User: The target is the bacterial RNA-binding protein KhpA: MTNETPVYQKVLEEILRSLVNHPDNIVVTRRVDEMGVLLSIKLHPQDMALVIGRNGENINAIKKIVKAIGKRHFARVNIKVEEPTNLEKQTSLLKSEEIIKKLKEEA

The starting antibody Fv, numbered sequentially along each chain: VH: EVQLVESGGGLVQPGGSLRLSCAASGYTISDYVNNWVRQAPGKGLEWVGMINDDWGPIRYNQKFKDRFTISVDKSKNTLYLQMNSLRAEDTAVYYCARDASFLYLLGIGYWGQGTLVTVSS VL: DIQMTQSPSSLSASVGDRVTITCRASKTDYSIYAWYQQKPGKAPKLLIYSTSKLQSGVPSRFSGSGSGTDFTLTISSLQPEDFATYYCQQSNELSVTFGQGTKVEIK

Predicted complex (target, then binder):
């Protein structure tokens, strides 16, 4: 058996790609330990709110579905969304400010 | 208290069939991954397969997938191993066994005492 | 299809000895590892799960370690009740594989 991506991870990735504005920034990693399978999600910082949703409603629904699929595949799946690093947050803000500055200069 | 009791072993001729039962108590069988493991006399442990619930996925050691079938009856809280086309090399003690916790794949924590299957002309 | 190779096949030791048994996996494929003890005529008993975690009720003289594909069970001070056969085991979402066993005998 190869290290092929399992169905529960493929489903998670497709849901995420359908929800976000920056699908090419999605990274899902899989690790296994005594707590089961951990899927860690990295997103573009601007997509965090889209995936989490109001009061966590979106991420909780995603977790429920993916965990149910995991049970069908001999996996106890846990999911976390990684917080952007301070550098990633700063880079995103600087890029946005740079664009606004360029727009002002062109006006 | 978790207990697993195998039954149904015995003497069978090559080419024959046999169904082993494993009565589980102290837990609901469909809440955990349950396994069959065998051990030929004087040999090591060999995993036969596992099942997650009575309507869920089953994994087999590929050596047995064409001849052995694992199933669960929730109403009897019982695990089964149907063995067909038996061969002399299938002679072994067969254990039913439950994973240690609901956290899948952590190891097989509860074992029955085993039932002996002898395949001999 | 992951093979588990134990070393040695057997060993002789005295009460109080430090005993080390090794196990090598042919590859890792999101696998988790365990160790079992089996006495003649008895079912196996889980000792160590997740490479190094001690199962409840197992004496602290037993320990597990390892990384990658190389794993070790250690008994720090062998006791009379520890003369048995020991098995390593890997499991993943697809299968469970046992090592061939190591018999620990009285010297």
């Amino acid at each position: 058996m190869t290290n092929e991506t399992p169905v529960y991870q493929k489903v998670l990735e497709e849901i995420l790609r359908s929800l976000v504005n920056h699908p090419d920034n999605i990274v899902v990693t899989r690790r296994v330990d005594e707590m089961g399978v951990l899927l860690s999600i990295k997103l573009h910082p601007q997509d965090m709110a889209l995936v989490i949703g109001r009061n966590g409603e979106n991420i909780n629904a995603i977790k429920k579905i993916v965990k149910a699929i995991g049970k069908r595949h001999f996996a106890r799946v846990n999911i976390k969304v990684e917080e952007p690093t301070n550098l990633e947050k700063q880079t995103s803000l600087l890029k946005s400010e740079e664009i606004i500055k360029k727009l002002k200069e062109e006006a | 208290e978790v207990q697993l009791v195998e039954s149904g072993g015995g003497l069978v001729q090559p080419g024959g069939s046999l169904r082993l039962s494993c009565a589980a108590s102290g837990y609901t069988i469909s809440d955990y991954v349950n396994n069959w493991v065998r051990q030929a006399p004087g040999k090591g442990l060999e995993w036969v397969g596992m099942i997650n619930d009575d309507w869920g996925p089953i994994r087999y050691n590929q050596k047995f997938k064409d001849r052995f079938t694992i199933s669960v009856d929730k109403s009897k809280n019982t695990l089964y191993l149907q063995m067909n086309s038996l061969r002399a090399e299938d002679t072994a003690v067969y254990y039913c066994a439950r994973d240690a916790s609901f956290l899948y794949l952590l190891g097989i924590g509860y074992w029955g005492q085993g039932t002996l299957v002898t395949v001999s002309s | 299809d992951i093979q588990m190779t134990q070393s040695p096949s057997s060993l002789s030791a005295s009460v109080g000895d430090r005993v080390t048994i090794t196990c090598r996996a042919s590859k890792t494929d999101y696998s988790i590892y365990a160790w079992y003890q089996q006495k003649p005529g008895k079912a196996p008993k889980l000792l160590i799960y997740s490479t190094s975690k001690l199962q409840s009720g197992v004496p602290s003289r037993f320990s597990g370690s390892g990384s990658g594909t190389d794993f070790t069970l250690t008994i720090s001070s062998l006791q009379p009740e520890d003369f048995a056969t020991y098995y390593c085991q890997q499991s993943n979402e697809l299968s469970v594989t046992f090592g061939q066993g190591t018999k620990v005998e009285i010297k």

Model: All structures and binding changes here are computed predictions, unconfirmed by measurement.

User: Light-chain S50 hydrogen-bonds to target E34, while light-chain E93 and L94 touch target Y8/A75 and M1, respectively. Does S50L/E93T/L94E weaken or strengthen predicted binding?

Model: Neither, so the start remains the running best. Light-chain L50 lies against target V32, D33 and E34, while light-chain T93 meets target H73. New packing may offset the lost hydrogen bonds to target E34 and Y8.

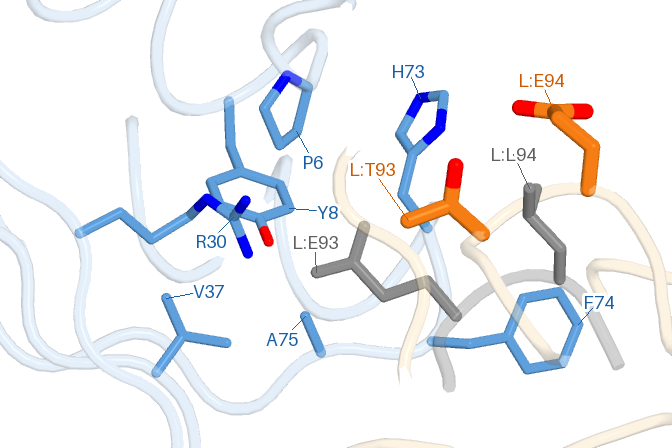
Light-chain E93T/L94E near target Y8 and H73, with old side chains gray, new ones orange and target residues blue. Here and below, any dashes link polar atoms that lie close in one sampled model; the text goes by what most predictions agree on, which may be fewer bonds.

User: Heavy-chain L105, in CDR-H3, grazes target F74. Is L105P a predicted improvement?

Model: Yes, and it becomes the running best. Proline rests against target F74, and heavy-chain Y104 gains target V32. The ring may stiffen the loop in a useful shape.

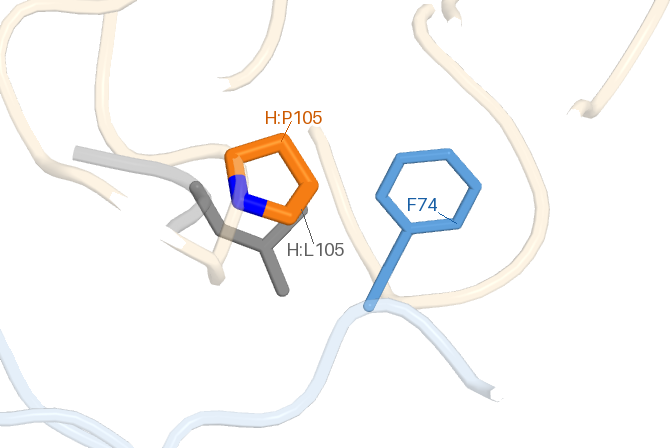
Heavy-chain L105P beside target F74.

User: Heavy-chain N52, in CDR-H2, now only brushes target K71 and F74. Is N52R expected to bind better?

Model: No, worse. Arginine packs against target F74, but heavy-chain W55 loses its backbone hydrogen bond to target R72. The longer side chain may unsettle its neighbors in this setting.

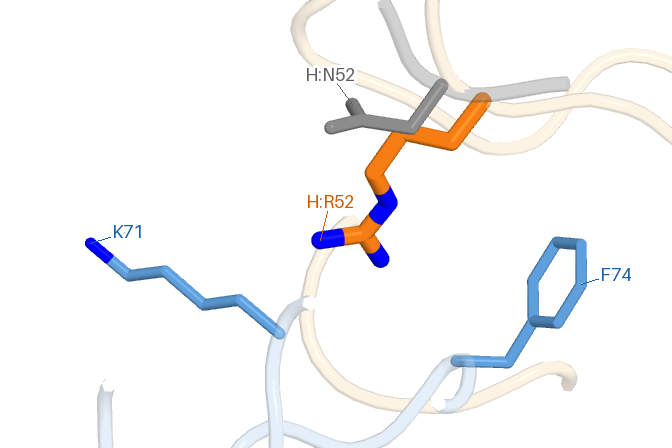
Heavy-chain N52R near target K71 and F74.

User: Heavy-chain L103 contacts target K71 and R76; heavy-chain L106 and, faintly, light-chain Y49 touch target E34. Any binding penalty from heavy-chain L103F/L106H with light-chain Y49F?

Model: Yes, a large predicted penalty. No reliable binding arrangement emerges, so contacts cannot explain it or single out a replacement.

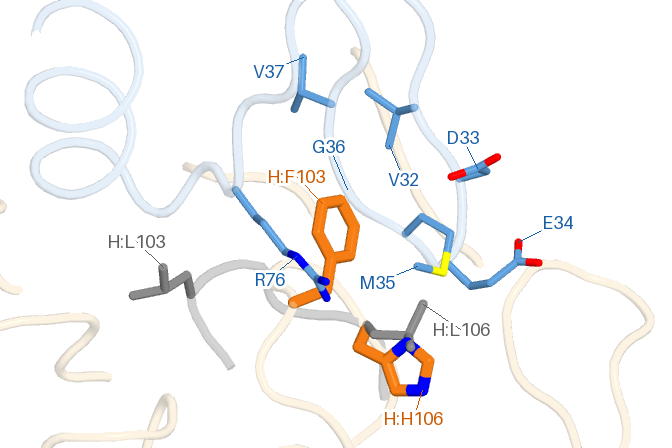
Heavy-chain L103F/L106H overlaid on the earlier pose, near target E34 and R76.

User: Heavy-chain P57 and R59 flank target F74, and light-chain D29 contacts target T2 and N3. Does heavy-chain P57V/R59L with light-chain D29Y weaken or strengthen the association?

Model: It weakens it greatly in the prediction. Two contact patches change together and the mutant's placement is uncertain, leaving the cause unresolved.

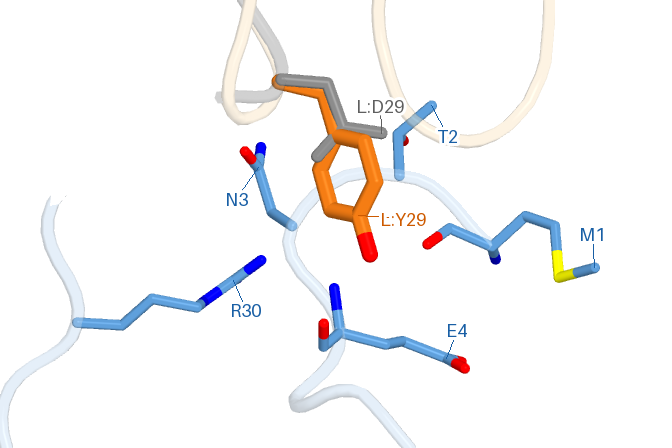
Light-chain D29Y overlaid on the earlier pose, near target T2 and N3.

User: Heavy-chain N52 skims target K71 and F74, heavy-chain A100 has no steady contact, and heavy-chain L103 meets target K71 and R76. Would N52R/A100F/L103G improve on the running best?

Model: Yes, it is a predicted improvement and is carried forward. Heavy-chain R52 contacts target F74, despite nearing the like-charged target R76, and heavy-chain F100 reaches target E34. Heavy-chain G103 forms backbone hydrogen bonds with target E34 and R76, and heavy-chain S101 and F102 also bond to the target E34 backbone. Glycine may let the loop settle closer, although no replacement earns sole credit.

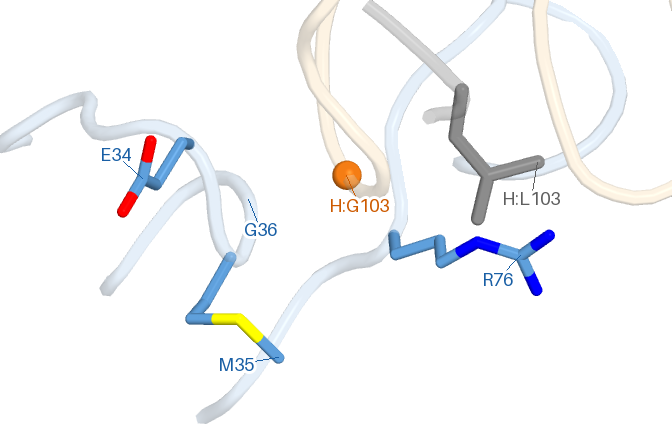
Heavy-chain L103G near target E34 and R76, with the old binder overlaid on the new pose.

User: Light-chain Y30, in CDR-L1, covers target N3 through P6 and R30, hydrogen-bonding to target T5. Is the Y30D mutant a better binder?

Model: No, it is predicted to be far poorer, with no dependable pose. A short, charged aspartate probably cannot replace the ring's broad contact.

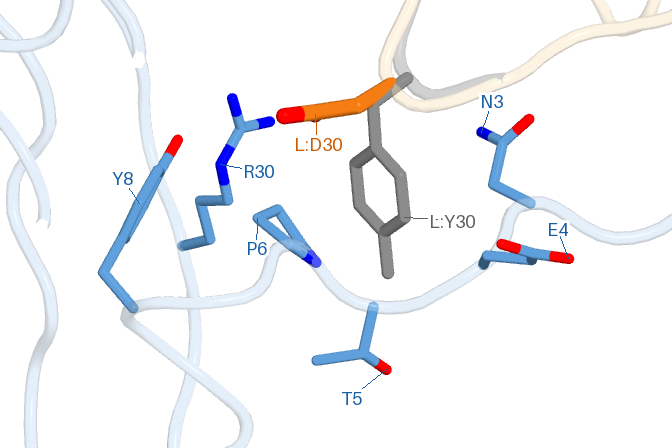
Light-chain Y30D overlaid on the earlier pose, near target T5, P6 and R30.

User: Heavy-chain S101 bonds to target E34, heavy-chain G103 to target E34 and R76, and light-chain Y30 covers the target's N-terminal loop. Any penalty from heavy-chain S101K/G103N with light-chain Y30M?

Model: Yes, a severe one is predicted. Heavy-chain N103 makes several hydrogen bonds, but heavy-chain K101 and F102 lack theirs to target E34, and light-chain M30 retains only target R30. Those losses plausibly outweigh the gains.

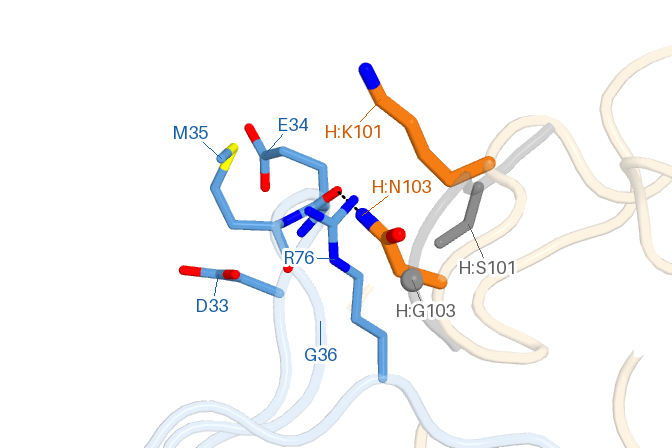
Heavy-chain S101K/G103N near target E34, M35 and R76.

User: Heavy-chain G103 meets target E34 and R76 through its backbone. Does G103A alone weaken or strengthen modelled binding?

Model: Neither, so glycine stays. Alanine keeps the bond to target R76 and packs against target M35, perhaps compensating for lost bonds to target E34.

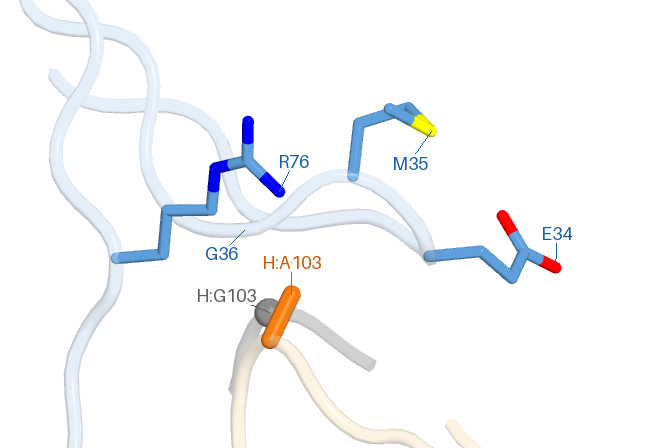
Heavy-chain G103A near target E34, M35 and R76.

User: Light-chain E93, in CDR-L3, now hydrogen-bonds to target Y8 and forms a salt bridge with target R30. Is E93T alone an improvement?

Model: No, a predicted step backward. Threonine touches target F74 but loses both interactions, and heavy-chain Y104 loses its bond to target R30. The first mutant tolerated it, but with other replacements and before that salt bridge appeared.

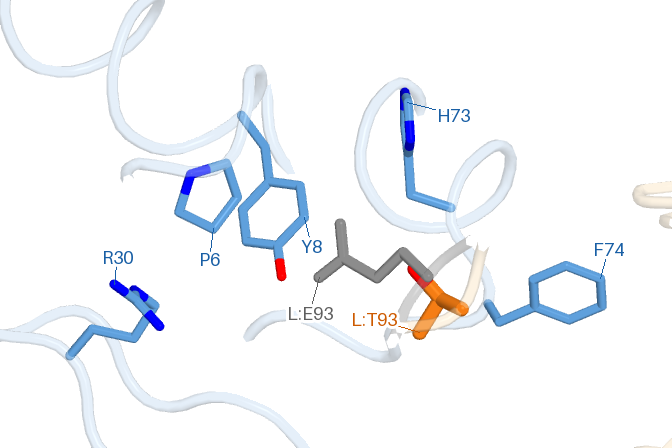
Light-chain E93T near target Y8, R30 and F74.

User: Returning to heavy-chain G103 and its bonds to target E34 and R76, is G103W a better binder?

Model: No, a poorer one by prediction. The pose shifts, those bonds disappear, and tryptophan only grazes target K71. There appears to be room for a methyl group here, but not an indole.

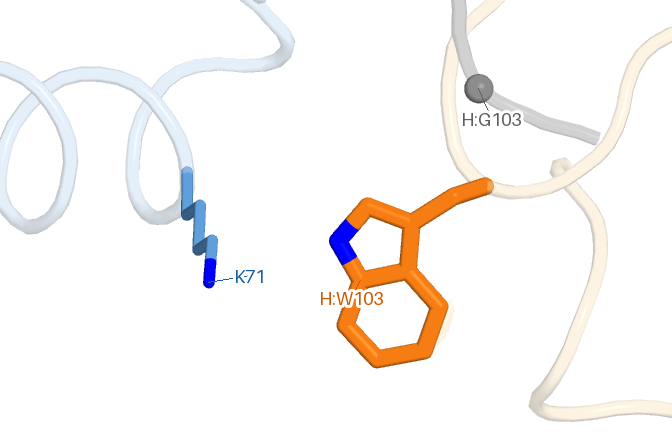
Heavy-chain G103W near target K71, with the old binder overlaid on the new pose.

User: Heavy-chain R52 and R59 contact target F74, while heavy-chain F102 touches target E34, M35 and R76. Any penalty from R52E/R59Q/F102D?

Model: Yes, a large computed penalty, and no trustworthy pose. Aspartate near target E34 could be repelled, but the three replacements cannot be separated.

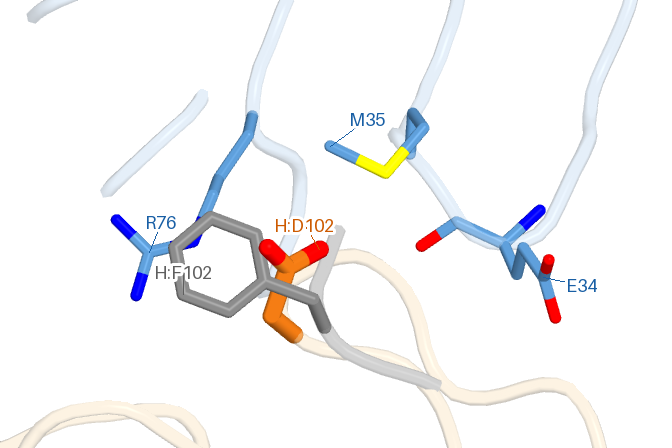
Heavy-chain F102D overlaid on the earlier pose, near target E34, M35 and R76.

User: Heavy-chain V33, in CDR-H1, touches target F74; heavy-chain P57 touches target R72 and F74; heavy-chain F102 meets target E34, M35 and R76. Does V33T/P57A/F102P weaken or strengthen binding?

Model: It strengthens predicted binding and becomes the running best. Heavy-chain T33 and A57 keep their predecessors' contacts, while heavy-chain P102 touches only target E34. Heavy-chain W55 gains target K71, F74 and A75, suggesting that the replacements together let CDR-H2 seat more closely.

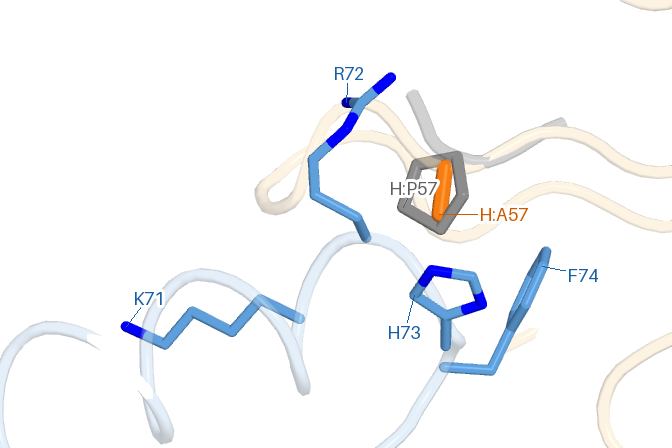
Heavy-chain P57A near target R72 and F74.

User: Light-chain E93 still engages target Y8, R30 and H73. Is E93F an improvement?

Model: No, the prediction is a step backward. Phenylalanine keeps only target H73, and heavy-chain Y104 again loses its bond to target R30. Glutamate seems to hold this polar network together.

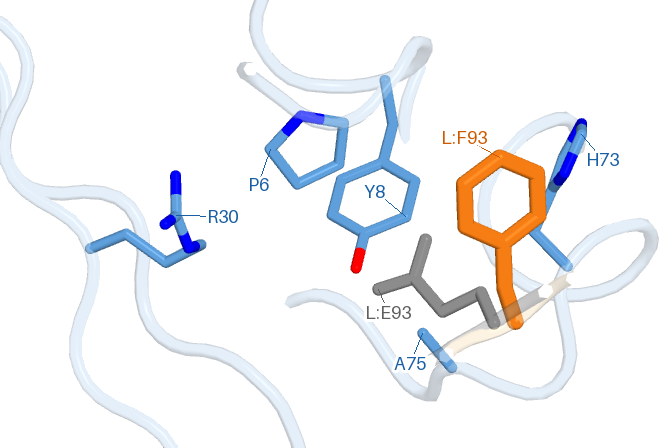
Light-chain E93F near target Y8, R30 and H73.

User: Heavy-chain I58 brushes target F74. Heavy-chain Y104 bonds to target R30 and lies against target V32, G36, V37 and A75, and light-chain D29 bonds to target T2. Does heavy-chain I58Q/Y104R with light-chain D29N make a better binder?

Model: No, a poorer predicted binder. Heavy-chain Q58 remains peripheral, heavy-chain R104 brings positive charge near target R30, and light-chain N29 lacks the bond to target T2. Repulsion and lost hydrogen bonds may both contribute.

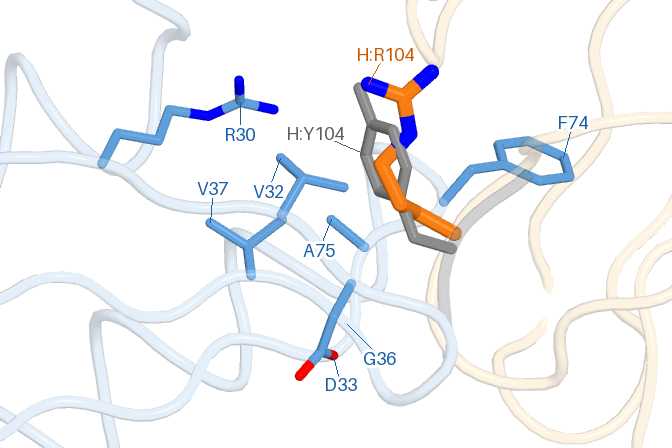
Heavy-chain Y104R near target R30, V32, V37 and A75.

User: Which design is best overall, and what does this target want?

Model: The design carrying heavy-chain V33T/N52R/P57A/A100F/F102P/L103G/L105P is predicted to bind far better than the start, with a confidently modelled interface: VH: EVQLVESGGGLVQPGGSLRLSCAASGYTISDYTNNWVRQAPGKGLEWVGMIRDDWGAIRYNQKFKDRFTISVDKSKNTLYLQMNSLRAEDTAVYYCARDFSPGYPLGIGYWGQGTLVTVSS VL: DIQMTQSPSSLSASVGDRVTITCRASKTDYSIYAWYQQKPGKAPKLLIYSTSKLQSGVPSRFSGSGSGTDFTLTISSLQPEDFATYYCQQSNELSVTFGQGTKVEIK

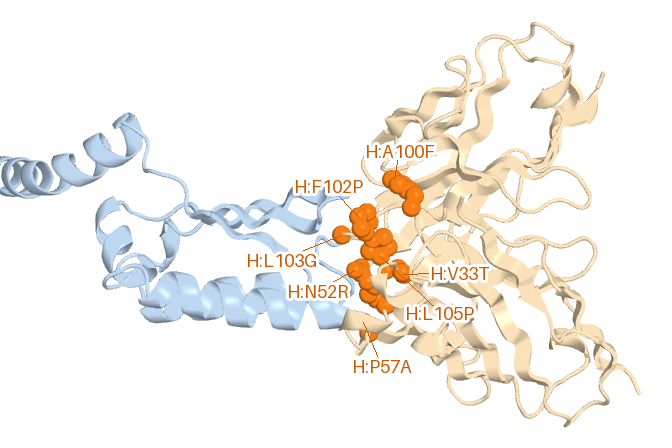
The final complex, with target pale blue, binder pale orange and changed side chains as orange spheres.

The predictions favor surrounding target F74 with heavy-chain T33, M50, R52, W55, A57, R59 and P105, though R52 succeeds only alongside other replacements. They favor glycine or alanine at heavy-chain 103, where the backbone meets target R76, and a compact CDR-H3 beside target E34. Around target R30, they favor heavy-chain Y104 for packing and hydrogen bonding, acidic light-chain E93 reaching target Y8 as well, and aromatic light-chain Y30 across the target's N-terminal loop.

They disfavor tryptophan at heavy-chain 103, losing the light-chain Y30 ring or E93 charge and, less certainly, placing like charges beside target R30 or E34.